# Fitting a nanobody to an Amycolatopsis DUF4878 protein

How can a binder cover a largely hydrophobic surface while satisfying the polar groups scattered across it? A site formed by helices, strands and loops of the DUF4878 domain-containing protein from Amycolatopsis poses this problem.

Target sequence: MKLTRRRLVLSGAVVLTVAWFGYLTTLVATEPDPGADSAEQLRGRLAAALNQRDAAGLADLLDYPQADRDGFARSYVEDLGAAGVHDVRVSLRGDLAVVEAELADGAPFTYALALQEKDGRWMAGFSPPVP

Starting nanobody (VHH): EVQLVESGGGVVQPGRSLRLSCAASGFTFSDYAMHWVRQAPGKGLEWIGYISSDGDTDYNPSLKSLVTISRDDSTNTLYLQMNSLRAEDTAIYYCAKDPLPGRKKASPFFIDYWGKGTLVTVSS

Modelled complex:
């Protein structure tokens, strides 16, 4: 009688454990890593996030500490909105993602971000520009 | 032509203080927010903080107690005061210009010009 009750408890525990590991394995296998699959995908996603003021989409592309990344991305898109930045275009030039846009009054606005690849994932980061 | 020239770097002992300067030219300095950013050897860039055109500051929370940013618009000079320096504060320190005039709140990824940097080495 003890064996029968212990077998039911062990079988239930095994099923729950297998299901839990299967769920975790699926989450790990299907969870997207930060960054983009290629430099061109990064270019396109960055342009889209900046034009749409999509803080979450931008945060996914930044090479920045995870604890601060969402806050920086929100501040960034707030800055874009306050300045009326529009018509954002991103092009790849060597190791840089060059961002060109217009301010609300039509004045040009240009800056660059570093293209960085880590473990097959492409991300944007700071790069001190060479003069 | 915009130029930013950092100075005041060098070798300093742990626990000491150091003030860095950034001389700005080629733009109306008083109209722009300015940033300090650093890069330790073999590491990524780390934003230190900014100062707005009105003199308001904001800092990286992990560095806030150790640094003070100030500006002197009459001499077009940006300053970084660093206190209680540690070996991990060894880095190249860059000043950087915000691209938009009149910014009250600034983002470290919103920078159009960088200085060449000044090396600070904290070593006994």
């Amino acid at each position: 009688m003890k064996l029968t009750r212990r077998r039911l408890v062990l079988s239930g525990a095994v099923v729950l454990t297998v299901a839990w590991f299967g769920y975790l394995t699926t989450l790990v296998a299907t969870e997207p890593d930060p960054g983009a699959d290629s430099a061109e995908q990064l270019r396109g996603r960055l342009a889209a996030a900046l034009n749409q003021r999509d803080a979450a989409g931008l945060a996914d592309l930044l090479d920045y500490p995870q604890a601060d990344r969402d806050g920086f991305a929100r501040s960034y898109v707030e800055d874009l909105g306050a300045a009326g930045v529009h018509d954002v275009r991103v092009s790849l030039r060597g190791d840089l993602a060059v961002v060109e846009a217009e301010l609300a009054d039509g004045a040009p606005f240009t800056y660059a971000l570093a293209l960085q690849e880590k473990d097959g994932r492409w991300m944007a980061g700071f790069s001190p520009p060479v003069p | 032509e915009v130029q930013l020239v950092e100075s005041g770097g060098g070798v300093v002992q742990p626990g000491r203080s150091l003030r860095l300067s950034c001389a700005a030219s080629g733009f109306t300095f008083s109209d722009y927010a300015m940033h300090w950013v650093r890069q330790a050897p073999g590491k990524g860039l780390e934003w230190i903080g900014y100062i707005s055109s009105d003199g308001d500051t904001d800092y990286n929370p992990s560095l806030k107690s150790l640094v003070t940013i100030s500006r002197d618009d009459s001499t077009n000079t940006l300053y970084l005061q660093m206190n209680s320096l540690r070996a991990e504060d060894t880095a190249i320190y860059y000043c950087a210009k915000d691209p938009l005039p009149g910014r009250k709140k600034a983002s470290p990824f919103f920078i159009d010009y960088w200085g060449k940097g000044t090396l600070v080495t904290v070593s006994s």

All structures and changes in binding come from computation, not experiment. Numbering is sequential along each chain, and residues belong to the binder unless marked as the target's. Every mutation lies in the CDR3 loop. Each candidate is built from the working design, the best so far, and replaces it only by ranking better.

## L100P, A106L and F110L

Problem: L100 contacts target A83, L103 and F109, A106 grazes target S75 and D79, and F110 meets target Y76, L80, F109 and Y111. What do a proline and two leucines do here?

Solution: Computed binding goes down. The model cannot place this candidate reliably, and no single mutation can be blamed.

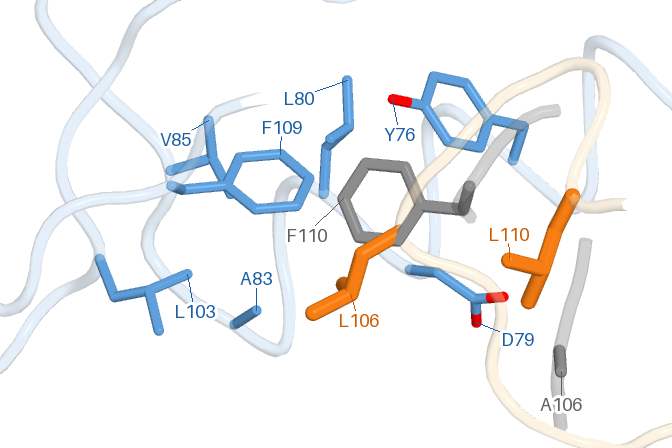
F110L and A106L near target Y76, D79 and L80, with old side chains gray, new ones orange and target residues blue. Dashes in these pictures mark polar contacts in a single prediction; some don't hold up in repeat predictions, and the text doesn't count them.

## L100N

Problem: Can asparagine replace leucine against target A83, L103 and F109?

Solution: The candidate ranks worse, and its placement is uncertain. A polar amide probably suits this nonpolar patch poorly.

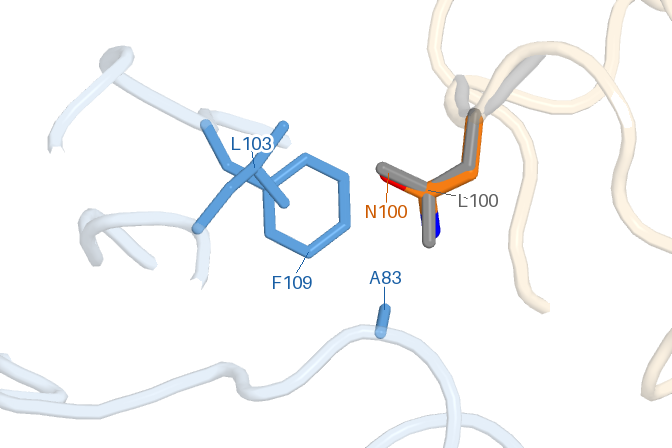
L100N overlaid on the earlier pose, beside target A83, L103 and F109.

## F110N

Problem: What if the ring touching target Y76, L80, F109 and Y111 gives way to asparagine?

Solution: The modelled interaction gets weaker, with no dependable pose. Uncompensated loss of hydrophobic packing is the likely cause.

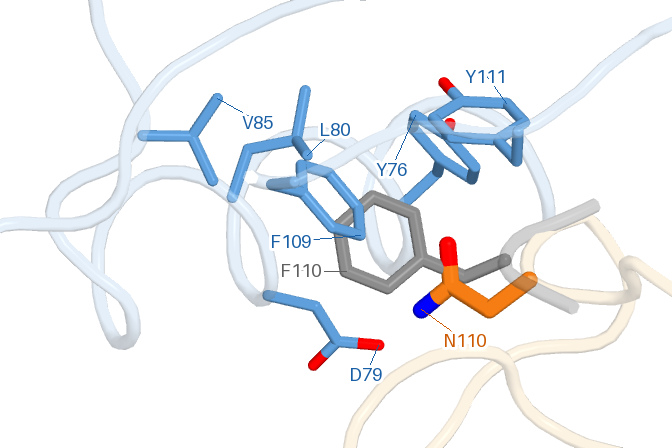
F110N among target Y76, L80, F109 and Y111.

## G102N

Problem: G102 has no lasting contact with the target. Does asparagine make a difference?

Solution: Computed binding goes up, and G102N joins the working design. N102 makes no steady contact either, but F109 gains target A124, and target F72 trades contact with binder W47 and P108 for binder F110. The effect may come through loop shape.

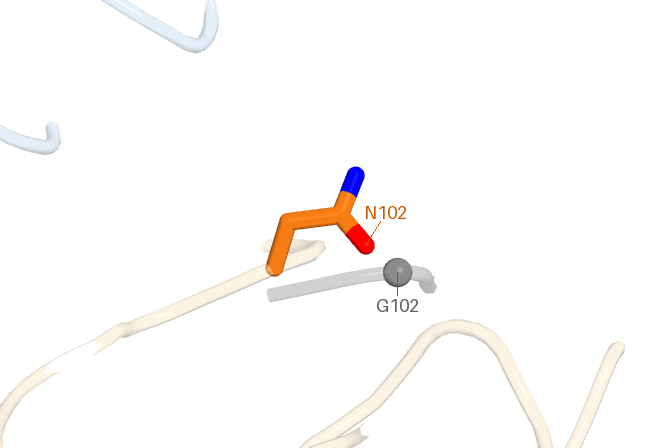
G102N, with no target residue near enough to draw.

## K105R and F109Y

Problem: K105 brushes target S75 and D79, while F109 lies against target L62, Y64, F72, L113, A124 and G125. How do arginine and tyrosine fare?

Solution: The candidate ranks better, and both mutations carry forward. R105 forms a backbone hydrogen bond with target S75. Y109 hydrogen-bonds to target D68 and pairs backbone to backbone with target S127. These polar links may help, though neither mutation is tested alone.

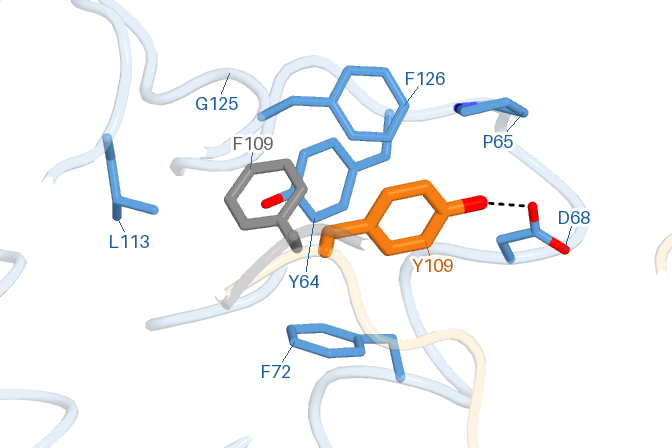
F109Y near target Y64, D68, F72 and F126.

## F110A

Problem: F110 now touches target L62, F72, Y76, Y111 and L113. What follows from trimming it to alanine?

Solution: Computed binding goes down sharply, leaving the pose unclear. With tyrosine at binder position 109, the vacated space probably stays unfilled.

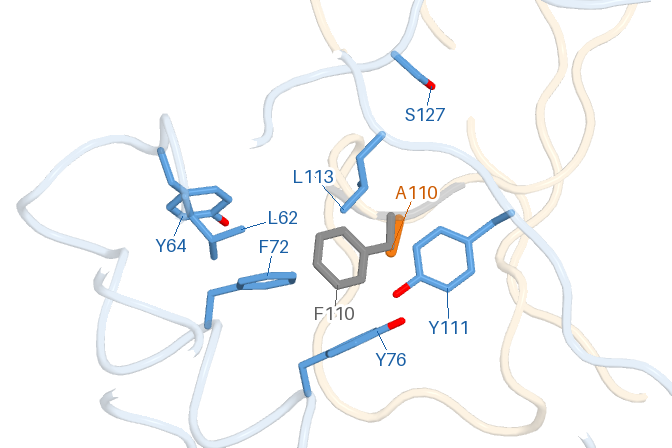
F110A beside target L62, F72, Y76 and Y111.

## S107P

Problem: S107 only skims target F72. How does proline compare?

Solution: The modelled interaction gets weaker. P107 rests on target F72, but K104 loses its backbone hydrogen bond to target D79, perhaps because proline constrains the loop.

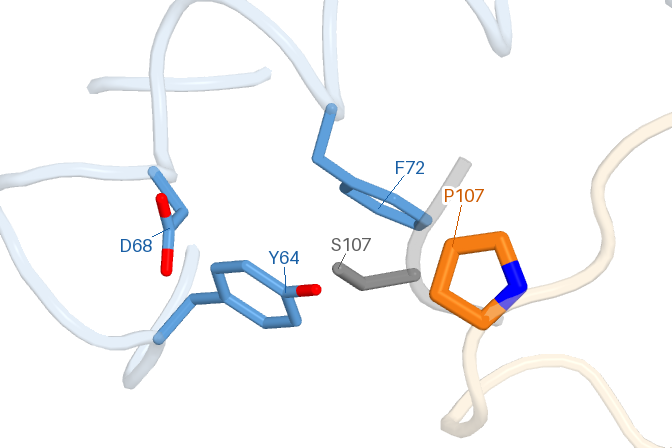
S107P near target Y64, D68 and F72.

## Y109M, F110T and D112L

Problem: Y109 hydrogen-bonds to target D68 and S127, F110 sits among target L62, F72 and Y76, and D112 touches target Y111. Can methionine, threonine and leucine take over?

Solution: This candidate ranks far worse and has no trustworthy pose. Removing both aromatic rings is a plausible cause, although D112L may contribute.

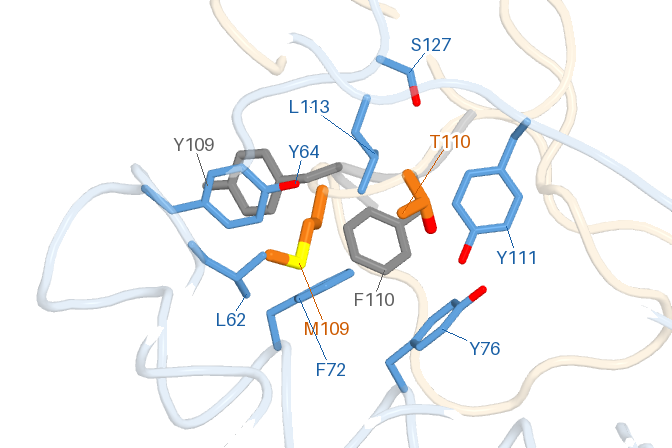
Y109M and F110T overlaid on the earlier pose, among target Y64, F72 and Y76.

## P99V

Problem: P99 leans on target F109 and Y111, both in a strand. Does valine serve there?

Solution: Computed binding goes down steeply, and the new contacts are uncertain. Valine is also nonpolar, so proline's shape or rigidity probably matters.

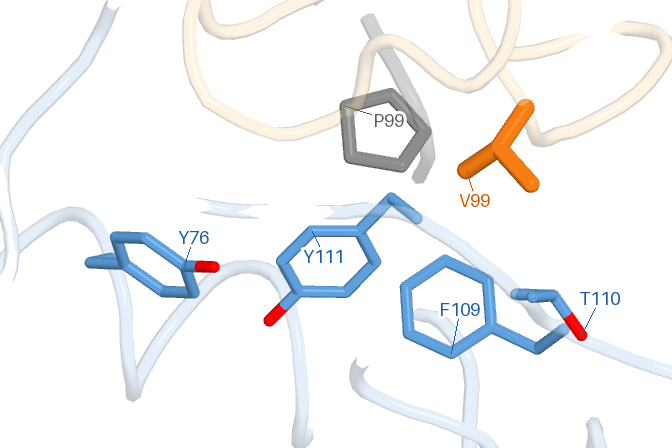
P99V beside target F109, T110 and Y111.

## P99L, R103N and R105Y

Problem: P99 meets target F109 and Y111, R103 forms a salt bridge with target D79, and both R103 and R105 hydrogen-bond to target S75. What do leucine, asparagine and tyrosine change?

Solution: The modelled interaction gets much weaker, without a reliable structure. Losing the proline and the salt bridge could each be costly.

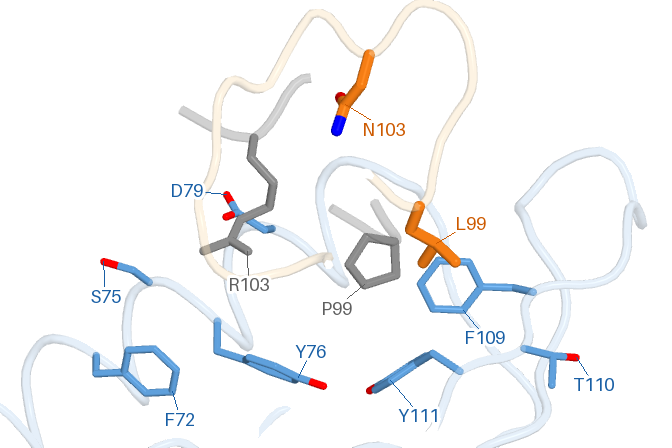
P99L and R103N near target S75, D79, F109 and Y111.

## P101A

Problem: P101 touches target A83 on a helix. What happens with alanine?

Solution: The candidate ranks far worse, its placement unresolved. So small a contact hardly explains this, suggesting that proline supports the loop's conformation.

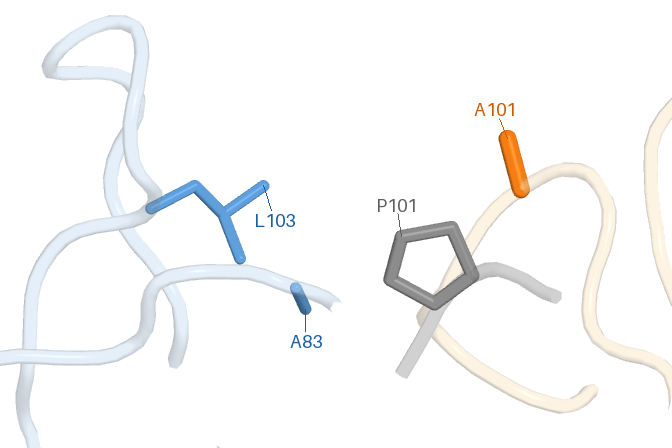
P101A beside target A83 and L103.

## R103E and D112E

Problem: R103 engages target S75, Y76 and D79, and D112 lies against target Y111. How does glutamate do at both positions?

Solution: Computed binding goes far down. No clear pose emerges, but E103 would plausibly repel target D79. The share due to D112E is unknown.

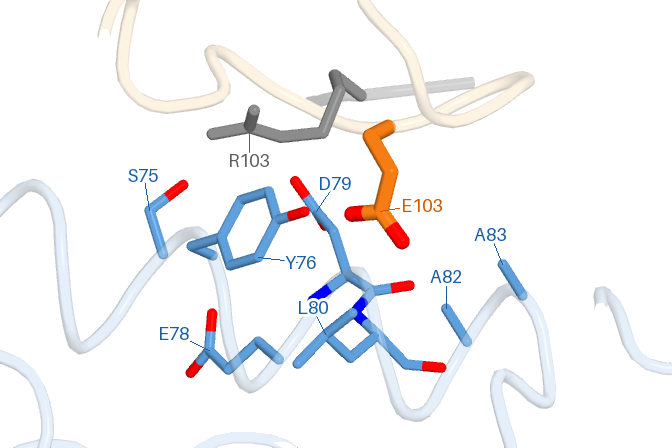
R103E overlaid on the earlier pose, near target S75, E78 and D79.

## A106P and F110P

Problem: A106 has no steady partner, whereas F110 contacts target L62, F72, Y76, Y111 and L113. What if both become proline?

Solution: The modelled interaction gets far weaker. P110 touches target Y76, Y111 and F126 but misses target L62, F72 and L113, and P106 still finds no partner. Reduced packing and a restricted backbone may both count.

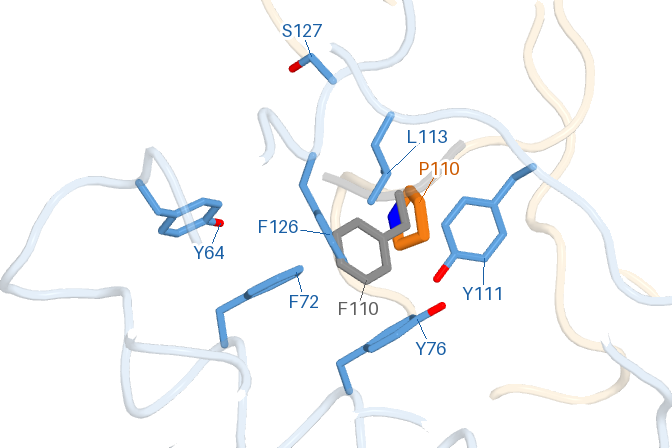
F110P among target Y76, Y111 and F126.

## K104R, Y109W and F110A

Problem: K104 has a backbone hydrogen bond to target D79. Y109 meets target Y64, D68, F72, F126 and S127, and F110 meets target L62, F72, Y76, Y111 and L113. What comes of arginine, tryptophan and alanine?

Solution: The candidate ranks far better, and all three mutations enter the working design. W109 contacts target L58, L62, Y64, F72, Y76 and L113. It gives up the bond to target D68, keeps the one to target S127 and hydrogen-bonds to the backbone of target A124. A110 touches only target Y111, while R104 has no steady contact.

Tryptophan thus covers much of the surface that F110 leaves, and alanine may give it room. That would explain why F110A alone fares so differently, although the individual contributions are not isolated.

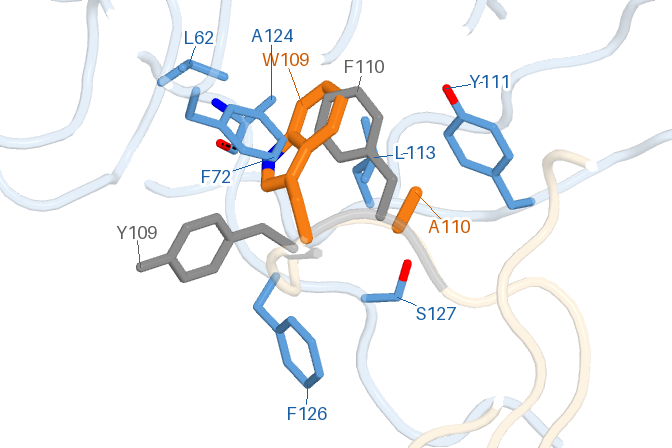
Y109W and F110A among target L62, F72, Y111, L113 and A124.

## L100D

Problem: L100 now nestles against target Y76, D79, L80 and F109. How does aspartate fare?

Solution: Computed binding goes down greatly, with the pose in doubt. As with asparagine, polarity probably mismatches this patch, and target D79 may repel the added charge.

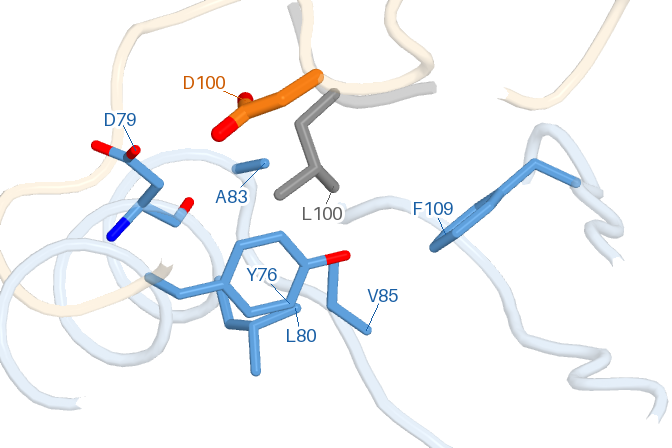
L100D overlaid on the earlier pose, near target Y76, D79, L80 and F109.

## P99M, R103G and A110L

Problem: P99 contacts target F109 and Y111, R103 pairs with target D79, and A110 touches target Y111. What do methionine, glycine and leucine bring?

Solution: The candidate ranks far worse and cannot be positioned with confidence. A looser loop, the missing salt bridge or crowding beside W109 could be responsible.

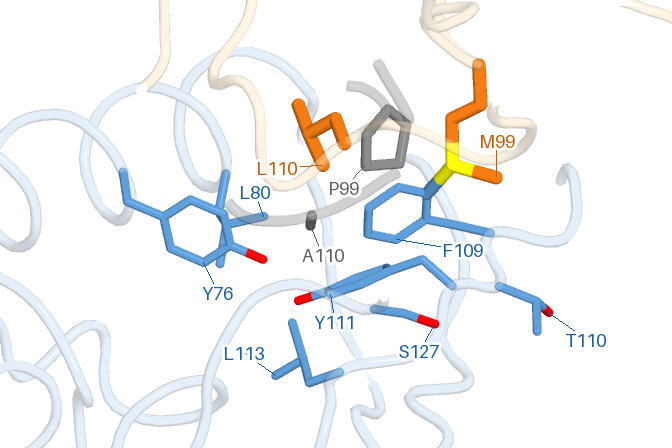
P99M and A110L near target Y76, F109 and Y111.

## W109F and A110F

Problem: W109 spans the hydrophobic cluster around target L58, F72 and L113, while A110 meets target Y111. What if both return to phenylalanine?

Solution: The modelled interaction gets much weaker, and the binder shifts. Its F109 touches target L62, D63, Y64 and G125 without tryptophan's hydrogen bonds, and its F110 meets target Y76 and Y111. Two smaller rings apparently fit less well than tryptophan beside alanine.

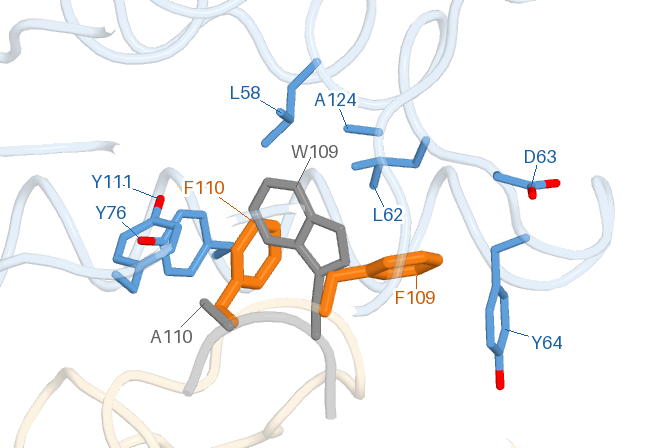
W109F and A110F among target L62, Y64, Y76 and Y111.

## What this target wants from a binder

The best design comes from the K104R, Y109W and F110A candidate. It differs from the start by G102N, K104R, K105R, F109W and F110A, and its computed binding is far stronger, with a confidently predicted interface.

Final sequence: EVQLVESGGGVVQPGRSLRLSCAASGFTFSDYAMHWVRQAPGKGLEWIGYISSDGDTDYNPSLKSLVTISRDDSTNTLYLQMNSLRAEDTAIYYCAKDPLPNRRRASPWAIDYWGKGTLVTVSS

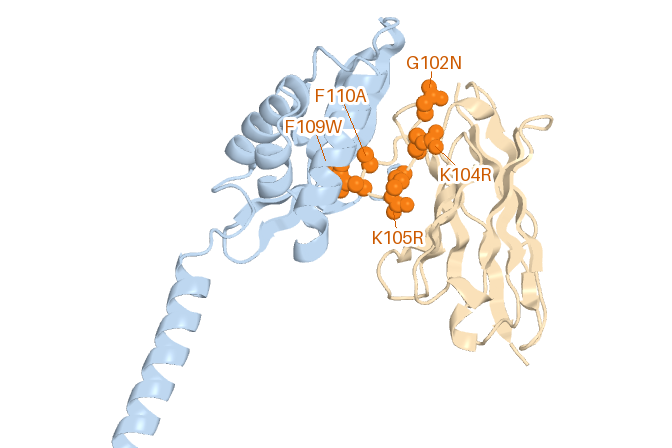
The final complex, with the target pale blue, the binder pale orange and side chains that differ from the start as orange spheres.

The predictions favor tryptophan at binder position 109, combining hydrophobic packing with hydrogen bonds to the target backbone, next to a small alanine at 110. They also favor nonpolar L100 between prolines at 99 and 101, and positively charged R103 opposite target D79. N102 seems to help indirectly. Framework residues V37, L45 and W114, together with P108 and I111, cover the target stretch from F126 to P129.

The predictions disfavor polar residues at 100, replacing either flanking proline, adding proline at 107, and combinations that remove the charge at 103. Positions 109 and 110 are best chosen together: among these candidates, shrinking 110 is favored only when tryptophan stands beside it.